# Editing an antibody Fv against ZraR

The target was the transcriptional regulatory protein ZraR from Planctomycetota, possibly a single domain of it.

Target sequence: MKEKILVIDDIENIAFIVKTILSREGYDVTTAYGYYDAREKMAGTDFDLVFTDLDFGEDKTGIDVLKEVKKTDPTCPVIINTGNTDYMIASDAKLFGAYDYMSKPVEQKRLVHTVRMALSHRAMSGDNANTDVYRERYKTGALIT

Starting Fv, with heavy (H:) and light (L:) chains each numbered sequentially and target residues left unprefixed: VH: QVQLVQSGAEVKKPGSSVKVSCKASGGTLGYHVVSWVRQAPGQGLEWMGWIVQSLDIPNYAQKFQGRVIITADESSNTAYMELNSLKSEDTAVYYCAKELSENPNGLLSFSFLGLDIWGQGTMVTVSS VL: DIVLTQTPLSLPVSLGDQASISCRSSQSLLGSNGNNYLHWYLQKPGQSPKLLIYKASTRASGVPDRFSGSGSGTDFTLKISRVEAEDLGVYFCSQMYRGPPGTFGAGTKLELK

Predicted structure:
Amino acid sequence: MKEKILVIDDIENIAFIVKTILSREGYDVTTAYGYYDAREKMAGTDFDLVFTDLDFGEDKTGIDVLKEVKKTDPTCPVIINTGNTDYMIASDAKLFGAYDYMSKPVEQKRLVHTVRMALSHRAMSGDNANTDVYRERYKTGALIT
Amino acid sequence: QVQLVQSGAEVKKPGSSVKVSCKASGGTLGYHVVSWVRQAPGQGLEWMGWIVQSLDIPNYAQKFQGRVIITADESSNTAYMELNSLKSEDTAVYYCAKELSENPNGLLSFSFLGLDIWGQGTMVTVSS
Amino acid sequence: DIVLTQTPLSLPVSLGDQASISCRSSQSLLGSNGNNYLHWYLQKPGQSPKLLIYKASTRASGVPDRFSGSGSGTDFTLKISRVEAEDLGVYFCSQMYRGPPGTFGAGTKLELK
Repeated sequence: MKEKILVIDDIENIAFIVKTILSREGYDVTTAYGYYDAREKMAGTDFDLVFTDLDFGEDKTGIDVLKEVKKTDPTCPVIINTGNTDYMIASDAKLFGAYDYMSKPVEQKRLVHTVRMALSHRAMSGDNANTDVYRERYKTGALIT
Repeated sequence: QVQLVQSGAEVKKPGSSVKVSCKASGGTLGYHVVSWVRQAPGQGLEWMGWIVQSLDIPNYAQKFQGRVIITADESSNTAYMELNSLKSEDTAVYYCAKELSENPNGLLSFSFLGLDIWGQGTMVTVSS
Repeated sequence: DIVLTQTPLSLPVSLGDQASISCRSSQSLLGSNGNNYLHWYLQKPGQSPKLLIYKASTRASGVPDRFSGSGSGTDFTLKISRVEAEDLGVYFCSQMYRGPPGTFGAGTKLELK
């Protein structure tokens, strides 16, 4: 069964490129173009990972996506990819449990590696052990740079 | 400075195919997006598709899906556009064009800020 | 899909006139970073298109300052403060913000009266 990934970027052509790279790695990738579009997609599907931009040109951001994902499924890793290096925003992402906060531009190898590692870490926790491993990861945050 | 040189004009019969080349000089296309745009006589510009050169990731406009194949040959620094099942309404000048990049050293830095370098165009005439 | 509507389709001028060309988008082109993903090209007779303005208002390299772009969201304008003979041709607006991959306006022909 392929892991399901949600890729969120307000620029449709960029979302398509990321989707293609990850689909070639064997993942089942859905795209969304902002917070509200992503929320509709998440209502219909349980995603195993969310890869999101920070800004969408909407009143909601990638931090709001992160909060929504963690509220619904705390074990689902969220990777934020952004051109914004503001320490305060990176600190908020860490506080709310982002797996990684990646600066643009992103190397293809780093994109693929980070996604693989995030999904591997989630899978290693086992079914019933997920809540214990997840609680420890959630408490410490997952902001890695 | 990058320059794009396209293959020469072609005269084709309906039902045949055409493959237009677009060779870059003065720099590599790398991870840049190369677009294919056509213009029928007396008409406007029509976007056909694009490719991320080094990733070999094409995207096609819905109108051309199934008839167009856009490819890249990284070793020759050349992009190609092949249009199949030609019809008389495919008579046009075909352009390749490279995206404007604000990050000359970036990997995966797709900006889609317009097309700053254009090939000279390739006239394809489809007539019976 | 995003439709770009240019007006006028033909703009007769005398040299030295100010010219103004409109492009209206069916959807907002204002991106998350504050950029407007609307671009302008000039195609002179017998030539390939050339990028004039990108991000609604930023002049491309080598473009004279008599060309200016303005607007945001859905309504955009290209202005030429003093038309010169080399400015004659067809002007296109374009976007690559939304798919399927991008669109061009129908064009505005700037020509002598």

All structures and effects described here were predicted by computation, and none was measured in an experiment.

## The contacts at Ile17, Phe16 and Ile11

Against the target, H:Val52Ile/H:Phe110Trp made for a better predicted binder. Both positions, in CDR-H2 and CDR-H3 respectively, lay against the helical residue Ile17 before and after, while H:Leu108 lost contact with Glu107. Larger hydrophobic side chains may have covered Ile17 more fully, though neither edit could be credited alone. This variant became the incumbent, the design on which the next was built.

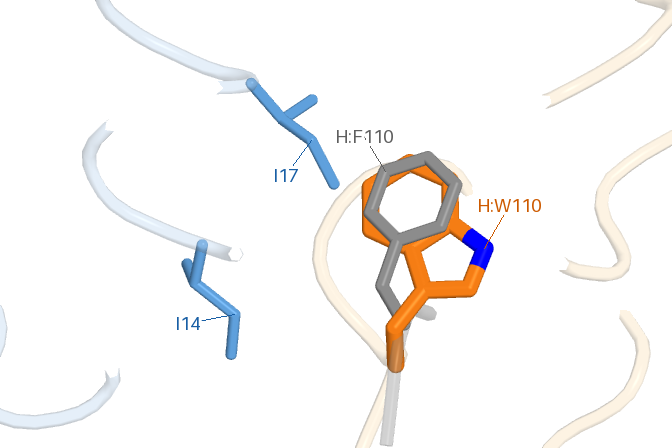
H:Phe110Trp beside Ile14 and Ile17, with the old side chain in gray, the new one in orange and target residues in blue. The close-ups each come from a single predicted structure, whose polar contacts are dashed; the discussion ignores those that don't recur across predictions.

With L:Gly31Tyr/L:Pro100Arg, the prediction was much looser binding. In CDR-L1, the glycine had only grazed Asp10 and Gly57, whereas the tyrosine reached Ile11. In CDR-L3, the arginine kept proline's contact with Glu12 and added Phe16. New hydrogen bonds joined H:Asn59 to Asn13 and L:Ser32 to Asp55, but L:Ser32 lost its bonds to Asp10 and L:Tyr37 left Ile11. The bulkier residues seemed to displace existing contacts, and both were discarded.

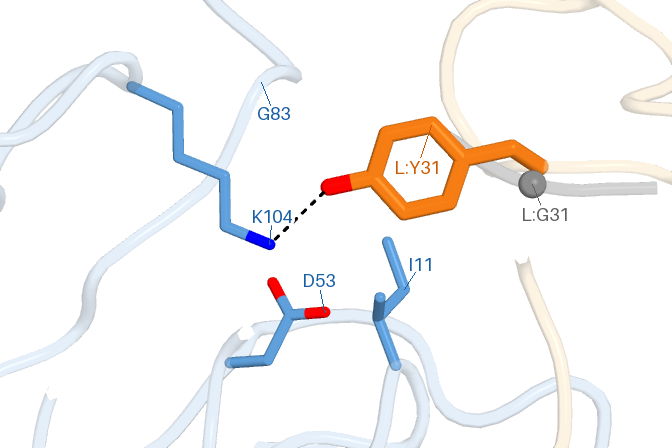
L:Gly31Tyr near Ile11, Asp53, Gly83 and Lys104, with the old binder laid onto the new pose.

Following H:Asn59Asp/L:Tyr37Ile, the Fv was expected to bind far less tightly than the incumbent. H:Asp59 still met Phe16, but L:Ile37 no longer reached Ile11 consistently. H:Trp50 lost a hydrogen bond to Asn13, and L:Arg98 traded its bond to the Asp10 backbone for a salt bridge with Glu12. Either a negative charge beside a nonpolar ring or the shorter side chain at L:37 could have been responsible.

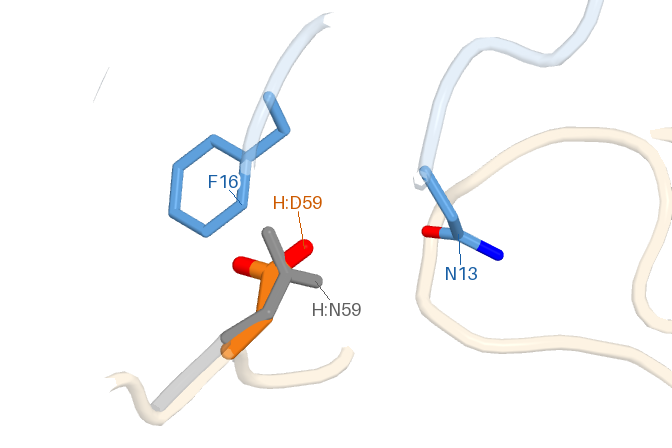
H:Asn59Asp beside Asn13 and Phe16.

## Heavy-chain loops along the target helix

H:Asp56Tyr made for a worse binder in the model. This CDR-H2 position hydrogen-bonded to Arg24 through its backbone with either side chain, so the contacts did not explain the decline. One possibility was that aspartate offered a longer-range attraction to the positive arginine, which tyrosine could not supply.

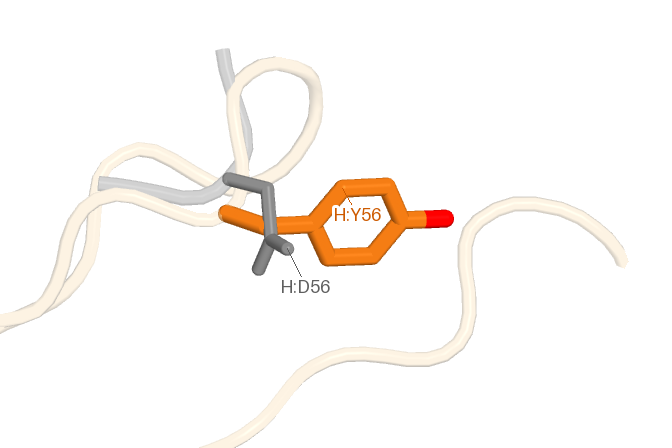
H:Asp56Tyr, with no target residue close enough to be drawn.

Introducing H:Ile52Pro/L:Leu30Pro gave much looser predicted binding. H:Ile52 had rested against Ile17 and L:Leu30 had brushed Gly57, but the variant could not be placed reliably on the target, leaving its contacts unknown. Proline restricts the backbone and removes an amide hydrogen, so either edit might have distorted its loop.

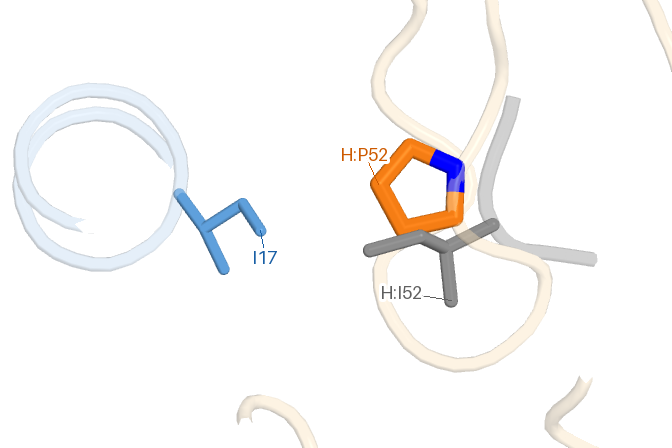
H:Ile52Pro near Ile17, with the variant laid onto the earlier design's pose.

After H:Phe112Tyr, the Fv was predicted to hold the target far less tightly. The CDR-H3 phenylalanine had lain against Asn13 and Ile14, while the tyrosine met Ile11 and Ile14. Hydrogen bonds from H:Trp50 to Asn13 and from L:Ser32 to Asp10 also disappeared. A single added hydroxyl thus disturbed both chains, suggesting a snug site with little tolerance for a polar group.

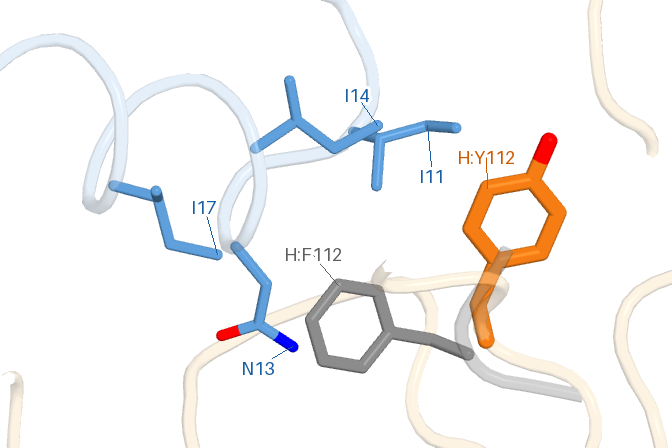
H:Phe112Tyr among Ile11, Asn13, Ile14 and Ile17.

## Around Asp10, Glu12 and Asp55

Against the target, L:Gly99Met yielded a worse predicted binder. Methionine kept this CDR-L3 position's backbone hydrogen bond to Glu12 and added side-chain contact with it. However, L:Arg98 again left the Asp10 backbone for a salt bridge with Glu12, and L:Ser32 lost its side-chain bond to Asp10. Making room for methionine may have shifted a loop that fitted better with glycine.

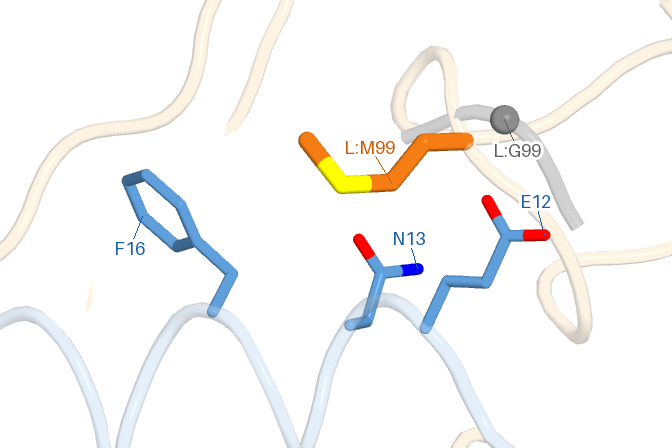
L:Gly99Met beside Glu12, Asn13 and Phe16.

With L:Asn33Gly, the model indicated tighter binding. The CDR-L1 asparagine had made no lasting contact with the target, whereas glycine formed a backbone hydrogen bond to Asp55. Glycine can adopt conformations that are costly for other residues, and this freedom probably let the loop turn toward the aspartate. The edit was carried forward in the new incumbent.

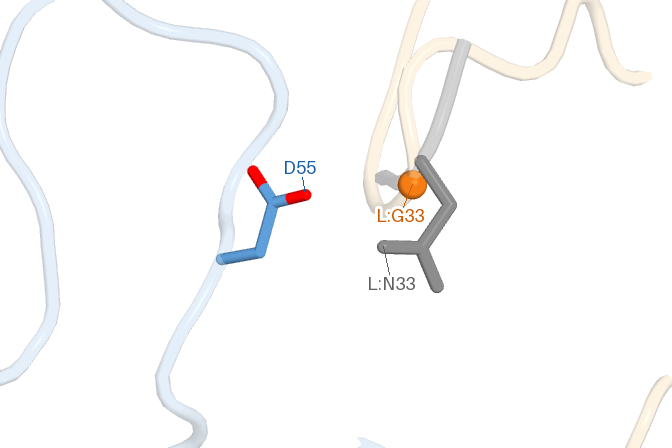
L:Asn33Gly beside Asp55.

Following L:Ser32Asn/L:Gly33Asn, the Fv was expected to bind less tightly. L:Asn32 preserved serine's hydrogen bonds to Asp10, added bonds to Asp53 and the Asp55 backbone, and reached Phe56. Restoring asparagine at L:33, however, removed that position's backbone bond to Asp55. Given the previous variant, this reversal was the likelier cause, and the richer contacts next door did not make up for it.

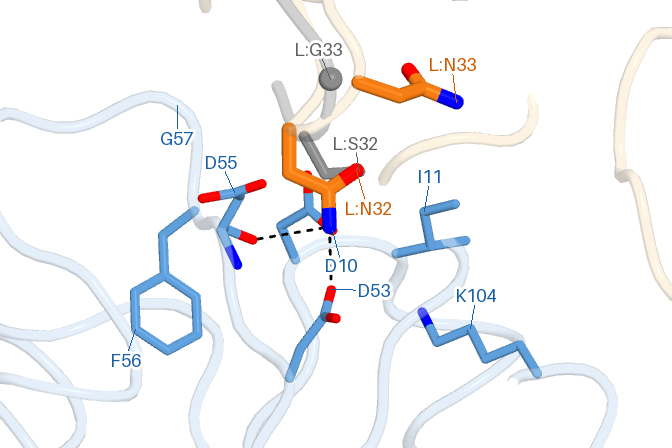
L:Ser32Asn/L:Gly33Asn near Asp10, Asp53, Asp55 and Phe56.

H:Phe112Asn/L:Tyr97Leu made for a far worse predicted binder. H:Phe112 had covered Asn13, Ile14 and Ile17, but asparagine touched only Ile11. In CDR-L3, leucine retained the Ile11 contact and the backbone pairing with Glu12, yet lacked tyrosine's packing and hydrogen bond with Asp10. L:Ser32 also lost its side-chain bond to Asp10. The edits could not be separated, although the result again fitted a need for a nonpolar ring at H:112.

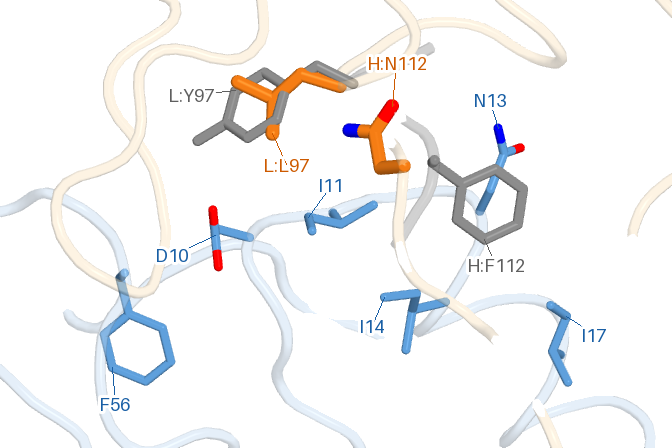
H:Phe112Asn/L:Tyr97Leu near Asp10, Ile11, Asn13, Ile14 and Ile17.

## CDR-H2 and CDR-H3 at Ile17

Introducing H:Pro58Ala/H:Trp110Phe led to tighter computed binding. H:Pro58 had sat at the fringe of Phe16 and Arg24, and alanine remained loosely near Phe16. In this comparison H:Trp110 touched Ile14, Ile17 and Val106, while the restored phenylalanine met only Ile17. Elsewhere, H:Ile57 gained Ile17, L:Arg98 gained Tyr33, and L:Pro100 lost Glu12.

Removing proline may have let CDR-H2 settle against the helix, or the smaller ring may have fitted better. In either case, tryptophan's wider reach was dispensable. Both edits entered the incumbent.

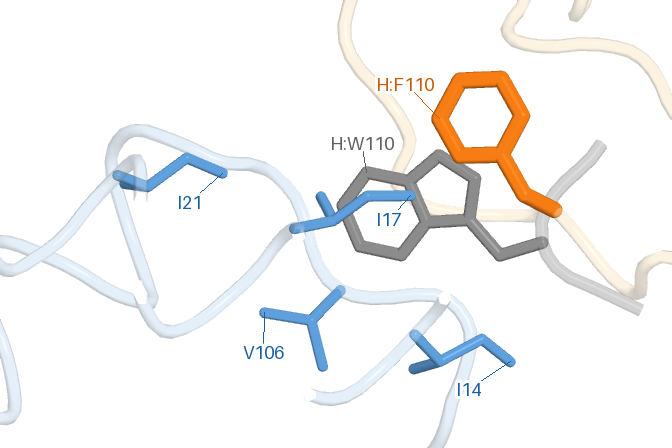
H:Trp110Phe near Ile14, Ile17, Ile21 and Val106.

## CDR-L1 and its surroundings

After L:Leu30Phe/L:Tyr37Phe, the Fv was predicted to bind about as tightly as the incumbent. L:Leu30 had skimmed Phe56 and Gly57, and phenylalanine made firmer contact with Gly57. L:Phe37 met Ile11 just as tyrosine had, suggesting that the ring mattered more than the hydroxyl. Neither edit was kept.

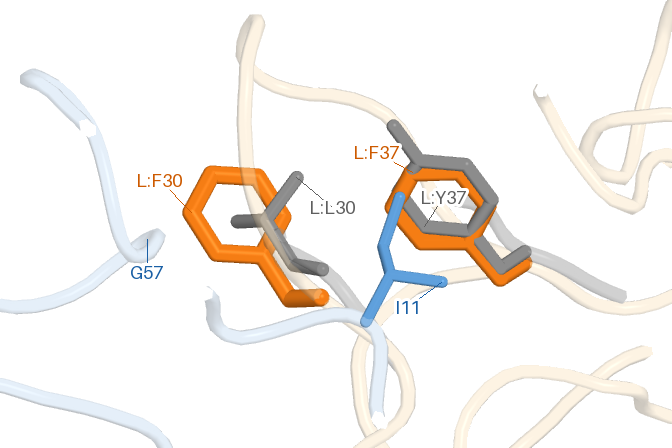
L:Leu30Phe/L:Tyr37Phe near Ile11 and Gly57.

Against the target, L:Ser32Gly left the binder essentially unchanged in the prediction. Glycine kept the backbone hydrogen bond to Asp10 but gave up serine's side-chain bond and its contact with Asp55, while L:Arg98 lost its packing against Tyr33. The serine hydroxyl therefore seemed to contribute little, and its lost bond was unlikely to explain the earlier declines by itself. The incumbent stayed.

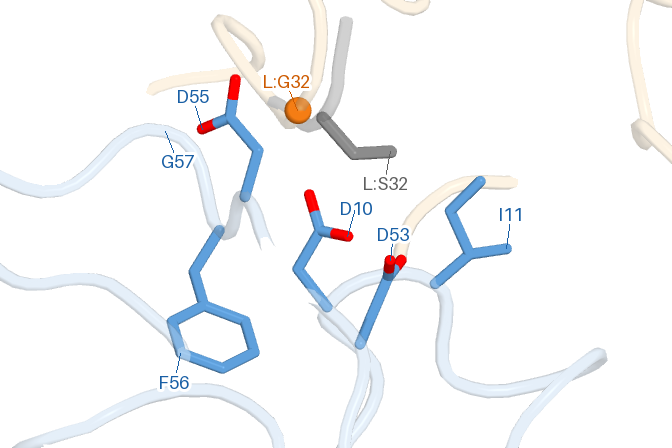
L:Ser32Gly near Asp10, Asp53, Asp55 and Phe56.

With H:Ser111Gly/L:Ser32Asn, predicted binding held roughly steady. Position H:111 in CDR-H3 only brushed Ile11 with either residue. L:Asn32 maintained the hydrogen bonds to Asp10 and the Asp55 contact, and added packing against Asp10, while L:Arg98 lost its packing against Tyr33. The pair was not adopted, but its tolerance supported the inference that L:Gly33Asn had caused the earlier drop.

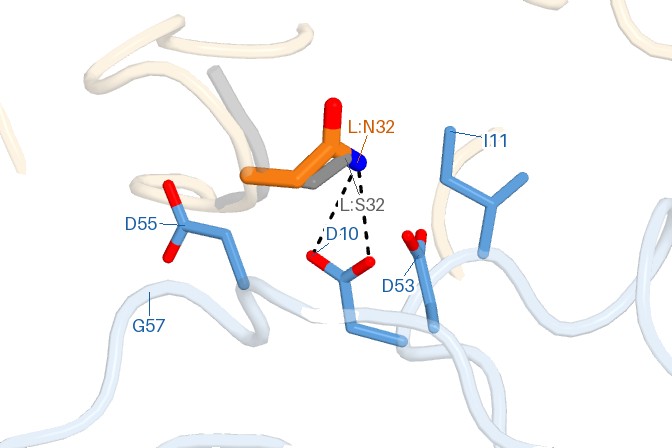
L:Ser32Asn near Asp10, Asp53 and Asp55.

Following H:Ser111Gln/L:Leu30Gly, the Fv was expected to bind about as tightly as before. Glutamine, like serine, stayed at the edge of Ile11. L:Gly30 remained marginally near Gly57 and lost leucine's faint contact with Phe56. Both positions appeared too peripheral for side-chain size to matter much, and the incumbent was retained.

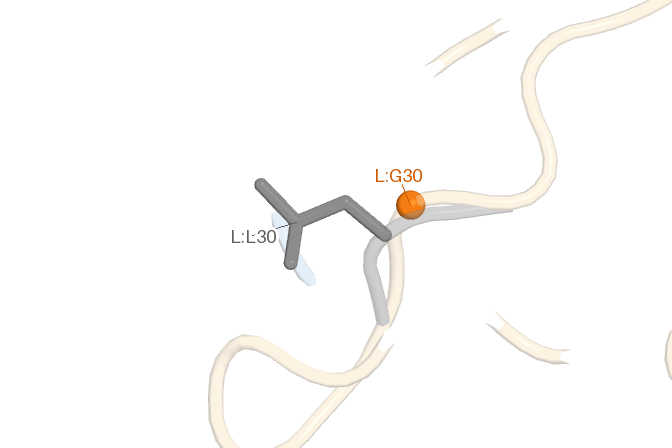
L:Leu30Gly, with no target residue close enough to be drawn.

## The interface as a whole

The best design carried H:Val52Ile/H:Pro58Ala/L:Asn33Gly, with H:110 back at its original phenylalanine. It was predicted to bind far better than the starting Fv, with a confidently modelled interface. Of its edits, only L:Asn33Gly had been tested alone.

Final sequence: VH: QVQLVQSGAEVKKPGSSVKVSCKASGGTLGYHVVSWVRQAPGQGLEWMGWIIQSLDIANYAQKFQGRVIITADESSNTAYMELNSLKSEDTAVYYCAKELSENPNGLLSFSFLGLDIWGQGTMVTVSS VL: DIVLTQTPLSLPVSLGDQASISCRSSQSLLGSGGNNYLHWYLQKPGQSPKLLIYKASTRASGVPDRFSGSGSGTDFTLKISRVEAEDLGVYFCSQMYRGPPGTFGAGTKLELK

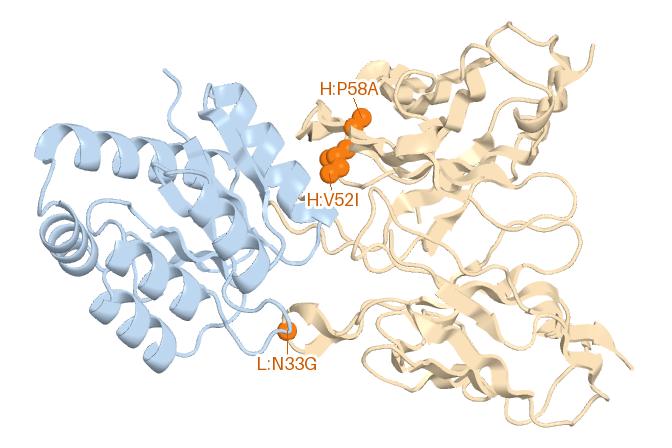
The whole final complex, with the target in pale blue, the binder in pale orange and side chains that differ from the start as orange spheres.

On the target's helical face, the predictions favored hydrophobic coverage of Ile14, Phe16, Ile17, Thr20 and Ile21, supplied by H:Trp50, H:Ile52, H:Ile57, H:Leu108, H:Phe110 and H:Phe112. The clearest requirement was phenylalanine at H:112, where even tyrosine was costly. Aspartate was preferred to tyrosine at H:56, near Arg24. CDR-H3 also paired its backbone with Val106 and Gln108, although no edit tested those bonds directly.

Around Asp10, Glu12, Asn13 and Asp55, the predictions favored a close fit of light-chain backbone, with glycine at L:33 and L:99. The best design also kept L:Tyr97 and L:Arg98 bonded to Asp10, and an aromatic ring at L:37 against Ile11. Positions L:30, L:32 and H:111 accepted both smaller and larger side chains without a clear gain.

The predictions argued against polar groups at H:112 and bulk at L:99. With less certainty, because the edits came in pairs, they also disfavored proline at H:52 or L:30, large residues at L:31 or L:100, aspartate at H:59, and aliphatic replacements for the rings at L:37 or L:97. New contacts, even a salt bridge to Glu12, did not improve predicted binding when they came at the expense of the existing fit around Asp10.